# Minibinder edits against integration host factor subunit beta

Target, integration host factor subunit beta: MTKSQLIQRISELNPHLFQRDVERIVSTIFGDISSALANGRRVELRGFGAFSVKKRGARIGRNPRTGKTVHVDKKAVPFFKTGKKLREMLNRP

Starting binder: SPESPEEVAREAAAQVELGRRLGDPAAILRAIAAMLRSMRPDREERRIIDLLAAGRLAEARRLAREHARREPDDEISRQLYGIFFGDDDQ

Co-folded model of the target and the binder:
């Protein structure tokens, strides 16, 4: 995914934001995001958490609705770990 | 073909960072929800994700805990639980 494609996608998902503001912020962080993910590293968002890709091993599980065994294939999944600041925000009364 | 996990993570990271810089917590919640939606959640998981995206955090948190008890090995269930209660890498 190119920087321009990422800017376009994020602009479409955030139609209330000015295009130039999206461009400015994405351009600032694009290199850090792309480099970290290309090297299999986490994208750290200071105080808010980290995004990564995790590989989950193949396993045999159980469908809790039917009780039948299922094979869960090995796959890569997107993953987000919340940081302290964000978790405090999510858990406010 | 669906987006790769790397593309999903990249898009979500950019959206969360955007929300952080603009002081827009609703944008942050929507970005996390969008990532989880890309993982093909079941009907109950979609309900929890929608509550999260809407900022109905107490309700989403309660249902995420209950769902994790019923579906402890489901990836989306584990991530929803981890978002509120921390990630135990077991």
């Amino acid at each position: 995914m190119t920087k321009s494609q990422l800017i376009q996608r994020i602009s479409e998902l955030n139609p209330h934001l000015f295009q130039r503001d999206v461009e400015r912020i994405v351009s600032t962080i694009f290199g850090d995001i792309s480099s970290a993910l290309a090297n299999g590293r986490r994208v750290e968002l200071r105080g808010f958490g980290a995004f990564s890709v995790k590989k989950r091993g193949a396993r045999i599980g159980r469908n809790p609705r039917t009780g039948k065994t299922v094979h869960v294939d090995k796959k890569a999944v997107p993953f987000f770990k919340t940081g302290k600041k964000l978790r405090e925000m999510l858990n406010r009364p | 073909s669906p987006e790769s996990p790397e593309e999903v993570a990249r898009e979500a990271a950019a959206q969360v960072e955007l929300g952080r810089r603009l002081g827009d917590p609703a944008a942050i919640l929507r970005a996390i929800a969008a990532m989880l939606r890309s993982m093909r959640p079941d009907r109950e998981e979609r309900r929890i994700i929608d509550l999260l995206a809407a900022g109905r955090l107490a309700e989403a948190r309660r249902l995420a805990r209950e769902h994790a008890r019923r579906e402890p090995d489901d990836e989306i269930s584990r991530q929803l639980y981890g978002i509120f209660f921390g990630d135990d890498d077991q």

All structures and binding outcomes here are computed predictions, not measurements.

1. Given I83L, the mutant is expected to bind about as well as the parent sequence, here the starting binder. In binder helix 5, Leu83 keeps the isoleucine's contact and backbone hydrogen bond with target Thr82 and also reaches target Phe80. The added contact brings no evident benefit, and Ile83 stays.

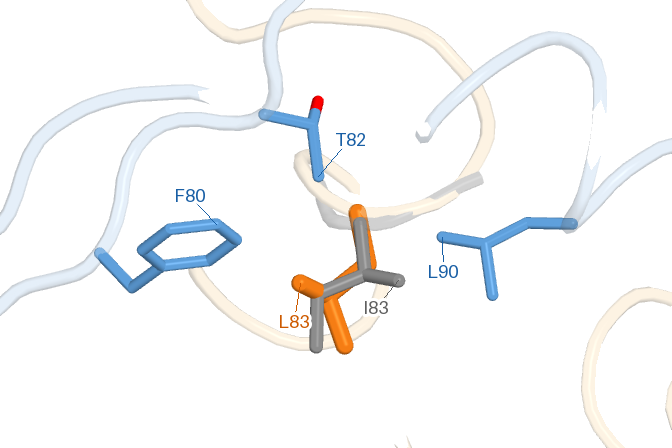
I83L beside target Phe80, Thr82 and Leu90, with the old side chain gray, the new one orange and target residues blue. Here and below, any dashes link polar atoms that lie close in one sampled model; the description keeps to bonds found in a majority of the models.

2. R20E seems to hurt predicted binding and is dropped. Both side chains lie against target Phe48 from binder helix 1, but the charge reverses, and binder Ala9 and Arg10 lose touch with target Leu37 and Ile33, respectively. Arginine's long, cationic side chain may suit the aromatic ring better than a carboxylate does.

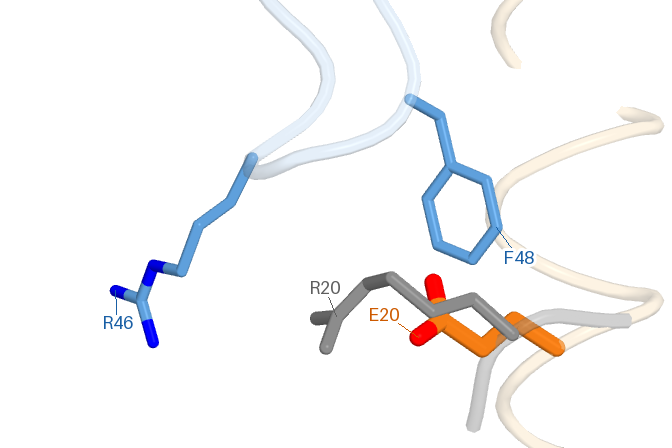
R20E with target Arg46 and Phe48.

3. Under E3T+R20L, computed affinity moves downward, so neither edit is kept. Binder loop position 3 has no lasting target contact before or after. Leu20 still meets target Phe48, while binder Ala9 again loses target Leu37. Hydrophobicity alone may not replace Arg20, though the two edits cannot be separated.

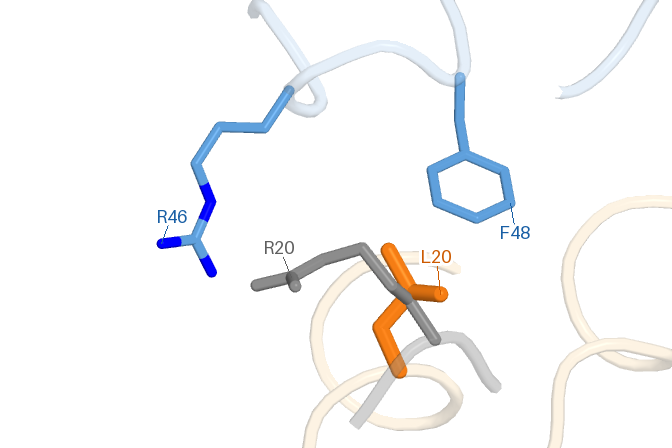
R20L with target Arg46 and Phe48.

4. Grafting L29T onto the parent sequence leaves its modelled grip essentially unchanged. Leucine and threonine alike only graze target Leu90 from binder helix 2, which may be why a smaller, more polar residue is tolerated. Leu29 stays.

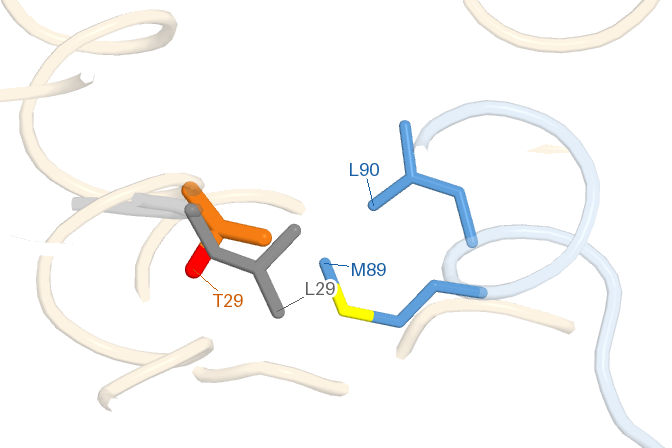
L29T with target Met89 and Leu90.

5. Given V8Y+M35Y, the mutant is expected to fall far short of the parent sequence and is discarded. Binder Val8 in helix 1 originally touches target Pro78, and binder Met35 in helix 2 nestles among target Phe51, Pro78, Phe79 and Phe80. The mutant cannot be placed reliably on the target. Bulky tyrosines may crowd this shared patch, but either edit could be responsible.

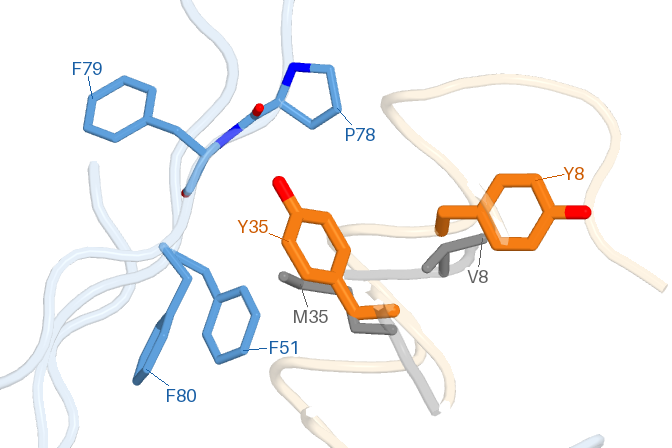
V8Y+M35Y with target Phe51, Pro78, Phe79 and Phe80.

6. A12K seems to matter little for predicted binding and is not kept. Ala12 in binder helix 1 sits against target Phe51, whereas Lys12 finds no consistent partner. The binder shifts, its Pro5 leaving the target strands and its Ile32 meeting target Phe51. A similar outcome thus hides a different arrangement.

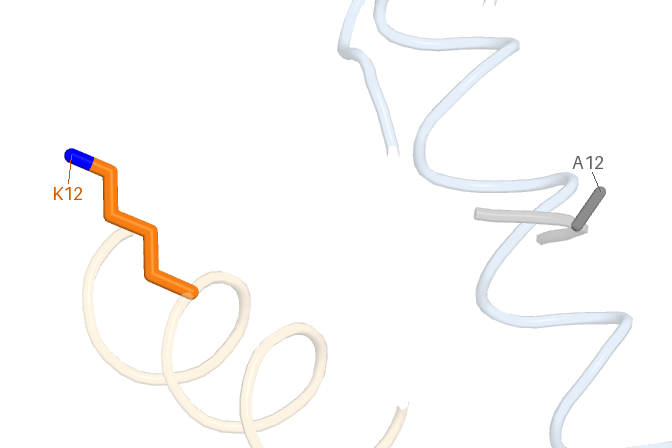
A12K with the old binder laid onto the new pose and no target residue near enough to draw.

7. Under E71M, computed affinity hardly moves. Neither glutamate nor methionine engages the target steadily from this binder loop, so the added hydrophobic surface presumably has nothing to cover. Glu71 stays.

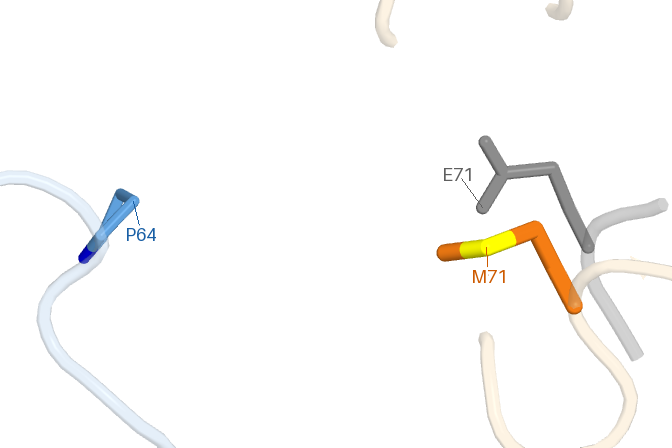
E71M with target Pro64.

8. Grafting A12L onto the parent sequence greatly loosens its predicted grip, and the edit is dropped. Binder Ala12 rests on target Phe51, but with leucine no dependable bound arrangement emerges. Space here is probably tight: flexible lysine may escape as the binder shifts, while branched leucine may be harder to accommodate.

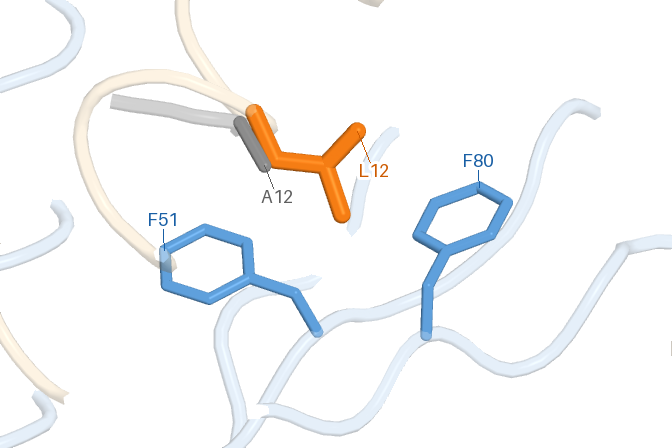
A12L with target Phe51 and Phe80.

9. Given I28A, the mutant is expected to surpass the parent sequence in binding, and it becomes the new parent. The shorter side chain in binder helix 2 keeps target Phe48 but gives up target Leu86. Binder Pro5, Glu11 and Val16 gain contacts with target Pro78, Leu6 and Phe48, respectively, suggesting that less bulk here lets helix 1 settle differently in this sequence.

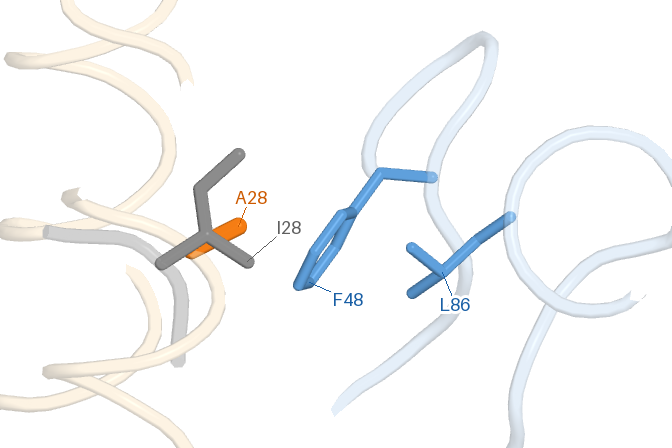
I28A with target Phe48 and Leu86.

10. P5A+R21M seems to hurt predicted binding, and neither edit is kept. At one end of binder helix 1, Ala5 retains the proline's contacts with target Val53, Ala76, Val77 and Pro78. At the other, Met21 touches target Ile25 as arginine does. Binder Leu18 loses target Val22, but other contacts form, leaving no clear explanation.

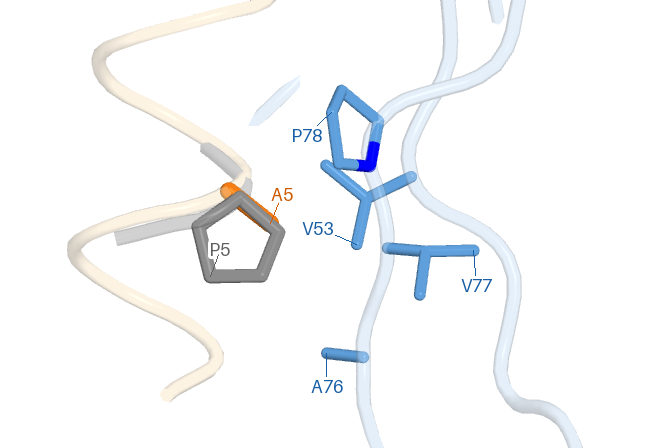
P5A with target Val53, Ala76, Val77 and Pro78.

11. Under L18V, computed affinity moves downward, and the parent sequence stands. Leu18 in binder helix 1 reaches target Leu17, Val22 and Ile25, whereas Val18 touches only target Ile10. Binder Leu22 also loses target Ile25. In this background, the shorter side chain appears to cover the hydrophobic patch less well.

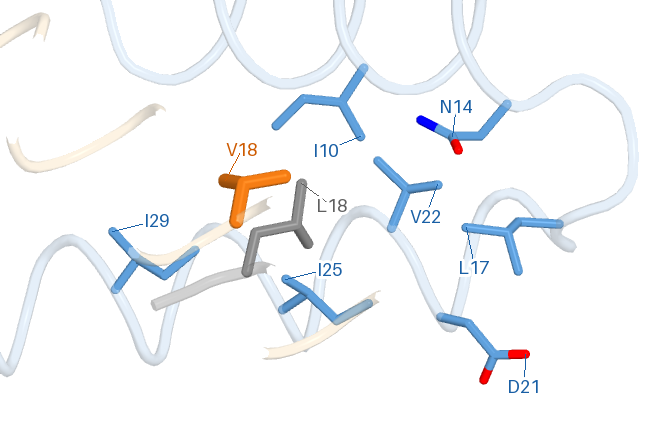
L18V with nearby target residues including Ile10, Leu17, Val22 and Ile25.

12. Grafting A9N+R61E onto the parent sequence sharply loosens its modelled grip, so both edits are dropped. Asn9 in binder helix 1 keeps target Leu37, adds target Phe51 and Pro78, and hydrogen bonds to the backbone of target Ser52. Glu61 in binder helix 4 loses the arginine's contact with target Asn91. The cost could come from that loss, from a polar amide among nonpolar neighbours, or from both.

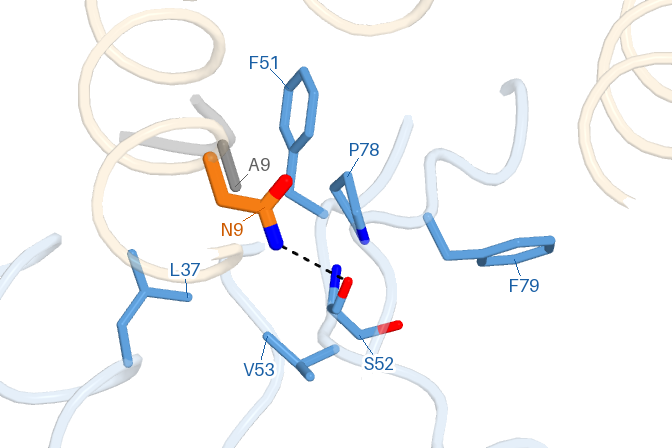
A9N with nearby target residues including Leu37, Phe51, Ser52 and Pro78.

13. Given M35F, the mutant is expected to bind less well than the parent sequence, and Met35 stays. The ring meets the same target residues, Phe51, Pro78, Phe79 and Phe80, but binder Pro5 loses target Pro78 and binder Met39 loses target Val77. Flexible methionine probably fits better than a rigid ring, consistent with the earlier tyrosine mutant.

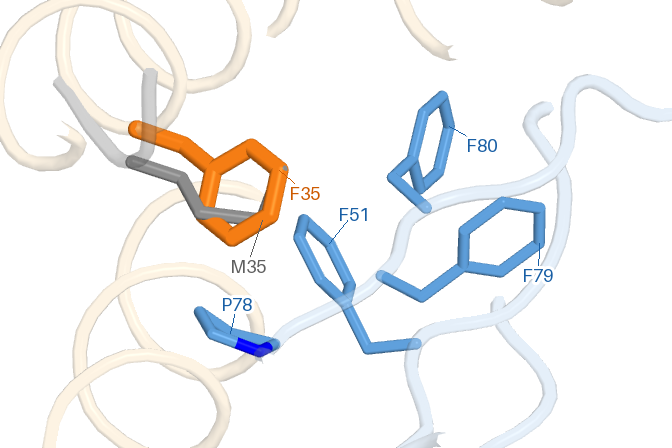
M35F with target Phe51, Pro78, Phe79 and Phe80.

14. A9V seems to help predicted binding and joins I28A in the parent sequence. Where binder Ala9 touches only target Leu37, valine also reaches target Phe51, Ser52 and Pro78. It plausibly fills spare room on much the same surface that asparagine reaches, without burying a polar group.

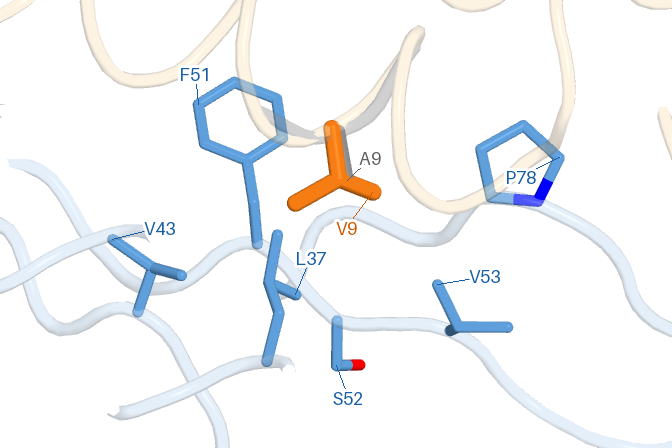
A9V with nearby target residues including Leu37, Phe51, Ser52 and Pro78.

15. Under L18V+A28I, computed affinity moves upward, and both edits are carried forward. Binder Val18 keeps target Ile25 but loses target Leu17 and Val22, while the restored Ile28 regains target Leu86 alongside Phe48. Binder Leu22 now touches target Asp21, and binder Asp24 hydrogen bonds to target His16. Earlier single edits favored Leu18 and Ala28, so these positions appear to depend on each other, on Val9, or on both.

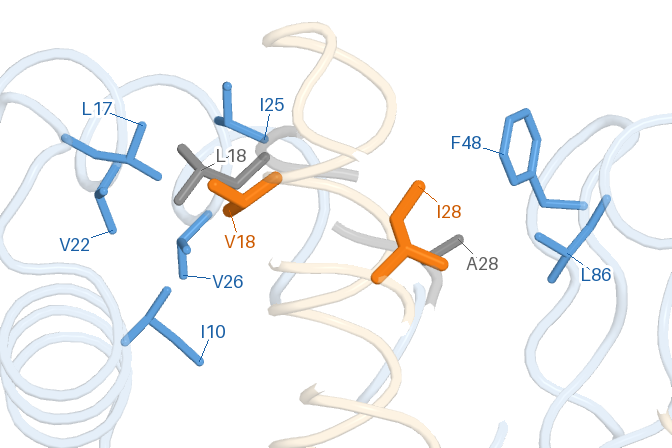
L18V+A28I with nearby target residues including Leu17, Val22, Ile25, Phe48 and Leu86.

16. Grafting A13Y onto the parent sequence loosens its predicted grip, so Ala13 stays. From binder helix 1, alanine touches target Val43 and Phe51. Tyrosine adds target Ile29, Ile33 and Leu45 and a hydrogen bond to the backbone of target Glu44. However, binder Arg10 loses target Leu37 and its hydrogen bond to target Ser34, suggesting that the ring gains contacts at a neighbour's expense.

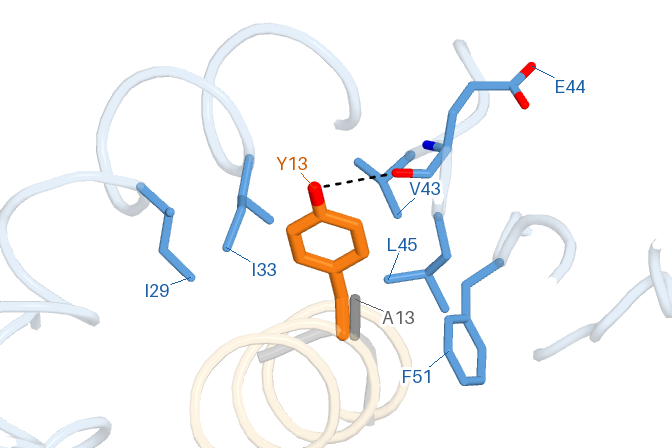
A13Y with target Ile29, Ile33, Val43, Glu44, Leu45 and Phe51.

17. Given Q79M, the mutant is expected to fall short of the parent sequence in binding and is set aside. In binder helix 5, methionine still lies against target Phe79 but cannot make the glutamine's hydrogen bond to the backbone of target Pro78. That missing bond is a likely cause.

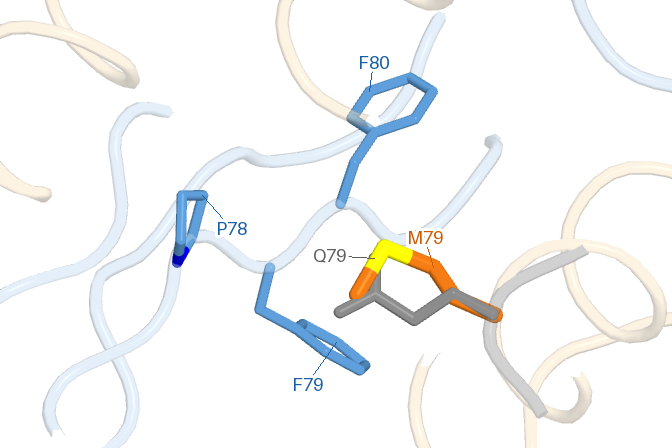
Q79M with target Pro78, Phe79 and Phe80.

18. P5A seems not to matter for predicted binding, and Pro5 stays. Binder Ala5 preserves the contacts with target Val53, Ala76 and Val77, so the proline ring appears dispensable. This points toward R21M as the liability in mutant 10, although the parent sequence differs.

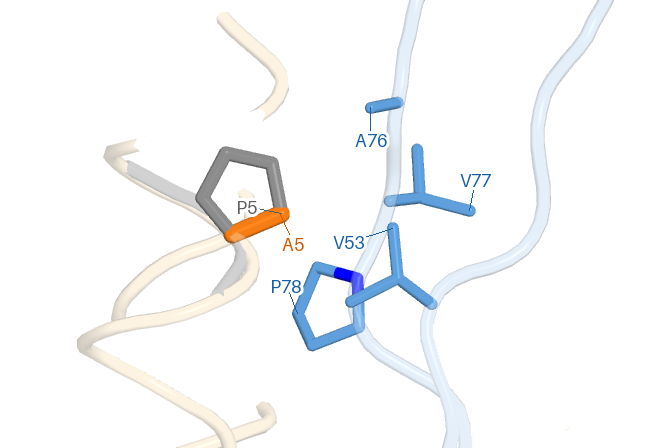
P5A with target Val53, Ala76, Val77 and Pro78.

The best design overall is mutant 15, which differs from the start by A9V+L18V, position 28 having returned to isoleucine. It is predicted to bind far better than the starting binder, with a confidently modelled interface.

Final binder: SPESPEEVVREAAAQVEVGRRLGDPAAILRAIAAMLRSMRPDREERRIIDLLAAGRLAEARRLAREHARREPDDEISRQLYGIFFGDDDQ

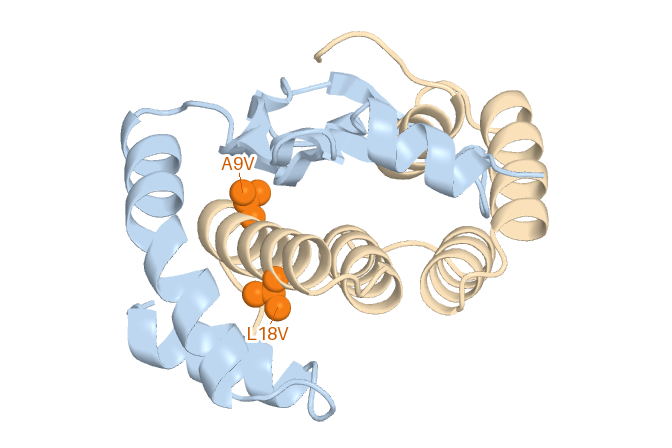
The final complex, with the target pale blue, the binder pale orange and the side chains changed by A9V+L18V as orange spheres.

The predictions favor a binder that covers the target's hydrophobic surface with closely fitted side chains, chiefly from helices 1 and 2. Around target Phe51 and Pro78, they favor a modest nonpolar residue such as valine at binder position 9, small alanines at 12 and 13, and flexible methionine at 35. Binder positions 18 and 28 carry aliphatic side chains facing target Ile25 and Phe48, and their sizes are best judged together: with Val9 present, Val18 and Ile28 are preferred. Polar residues matter too, with binder Arg20 favored beside target Phe48 and binder Gln79 bonding to the target backbone.

The predictions disfavor leucine at binder position 12, aromatic rings at 13 or 35, an acid at 20 and loss of the amide at 79. Binder Tyr8, Asn9, Leu20, Met21 and Glu61 are also suspect, though each appears only in a paired edit. On this surface, extra contacts seem to help only when the side chain suits the space and chemistry available.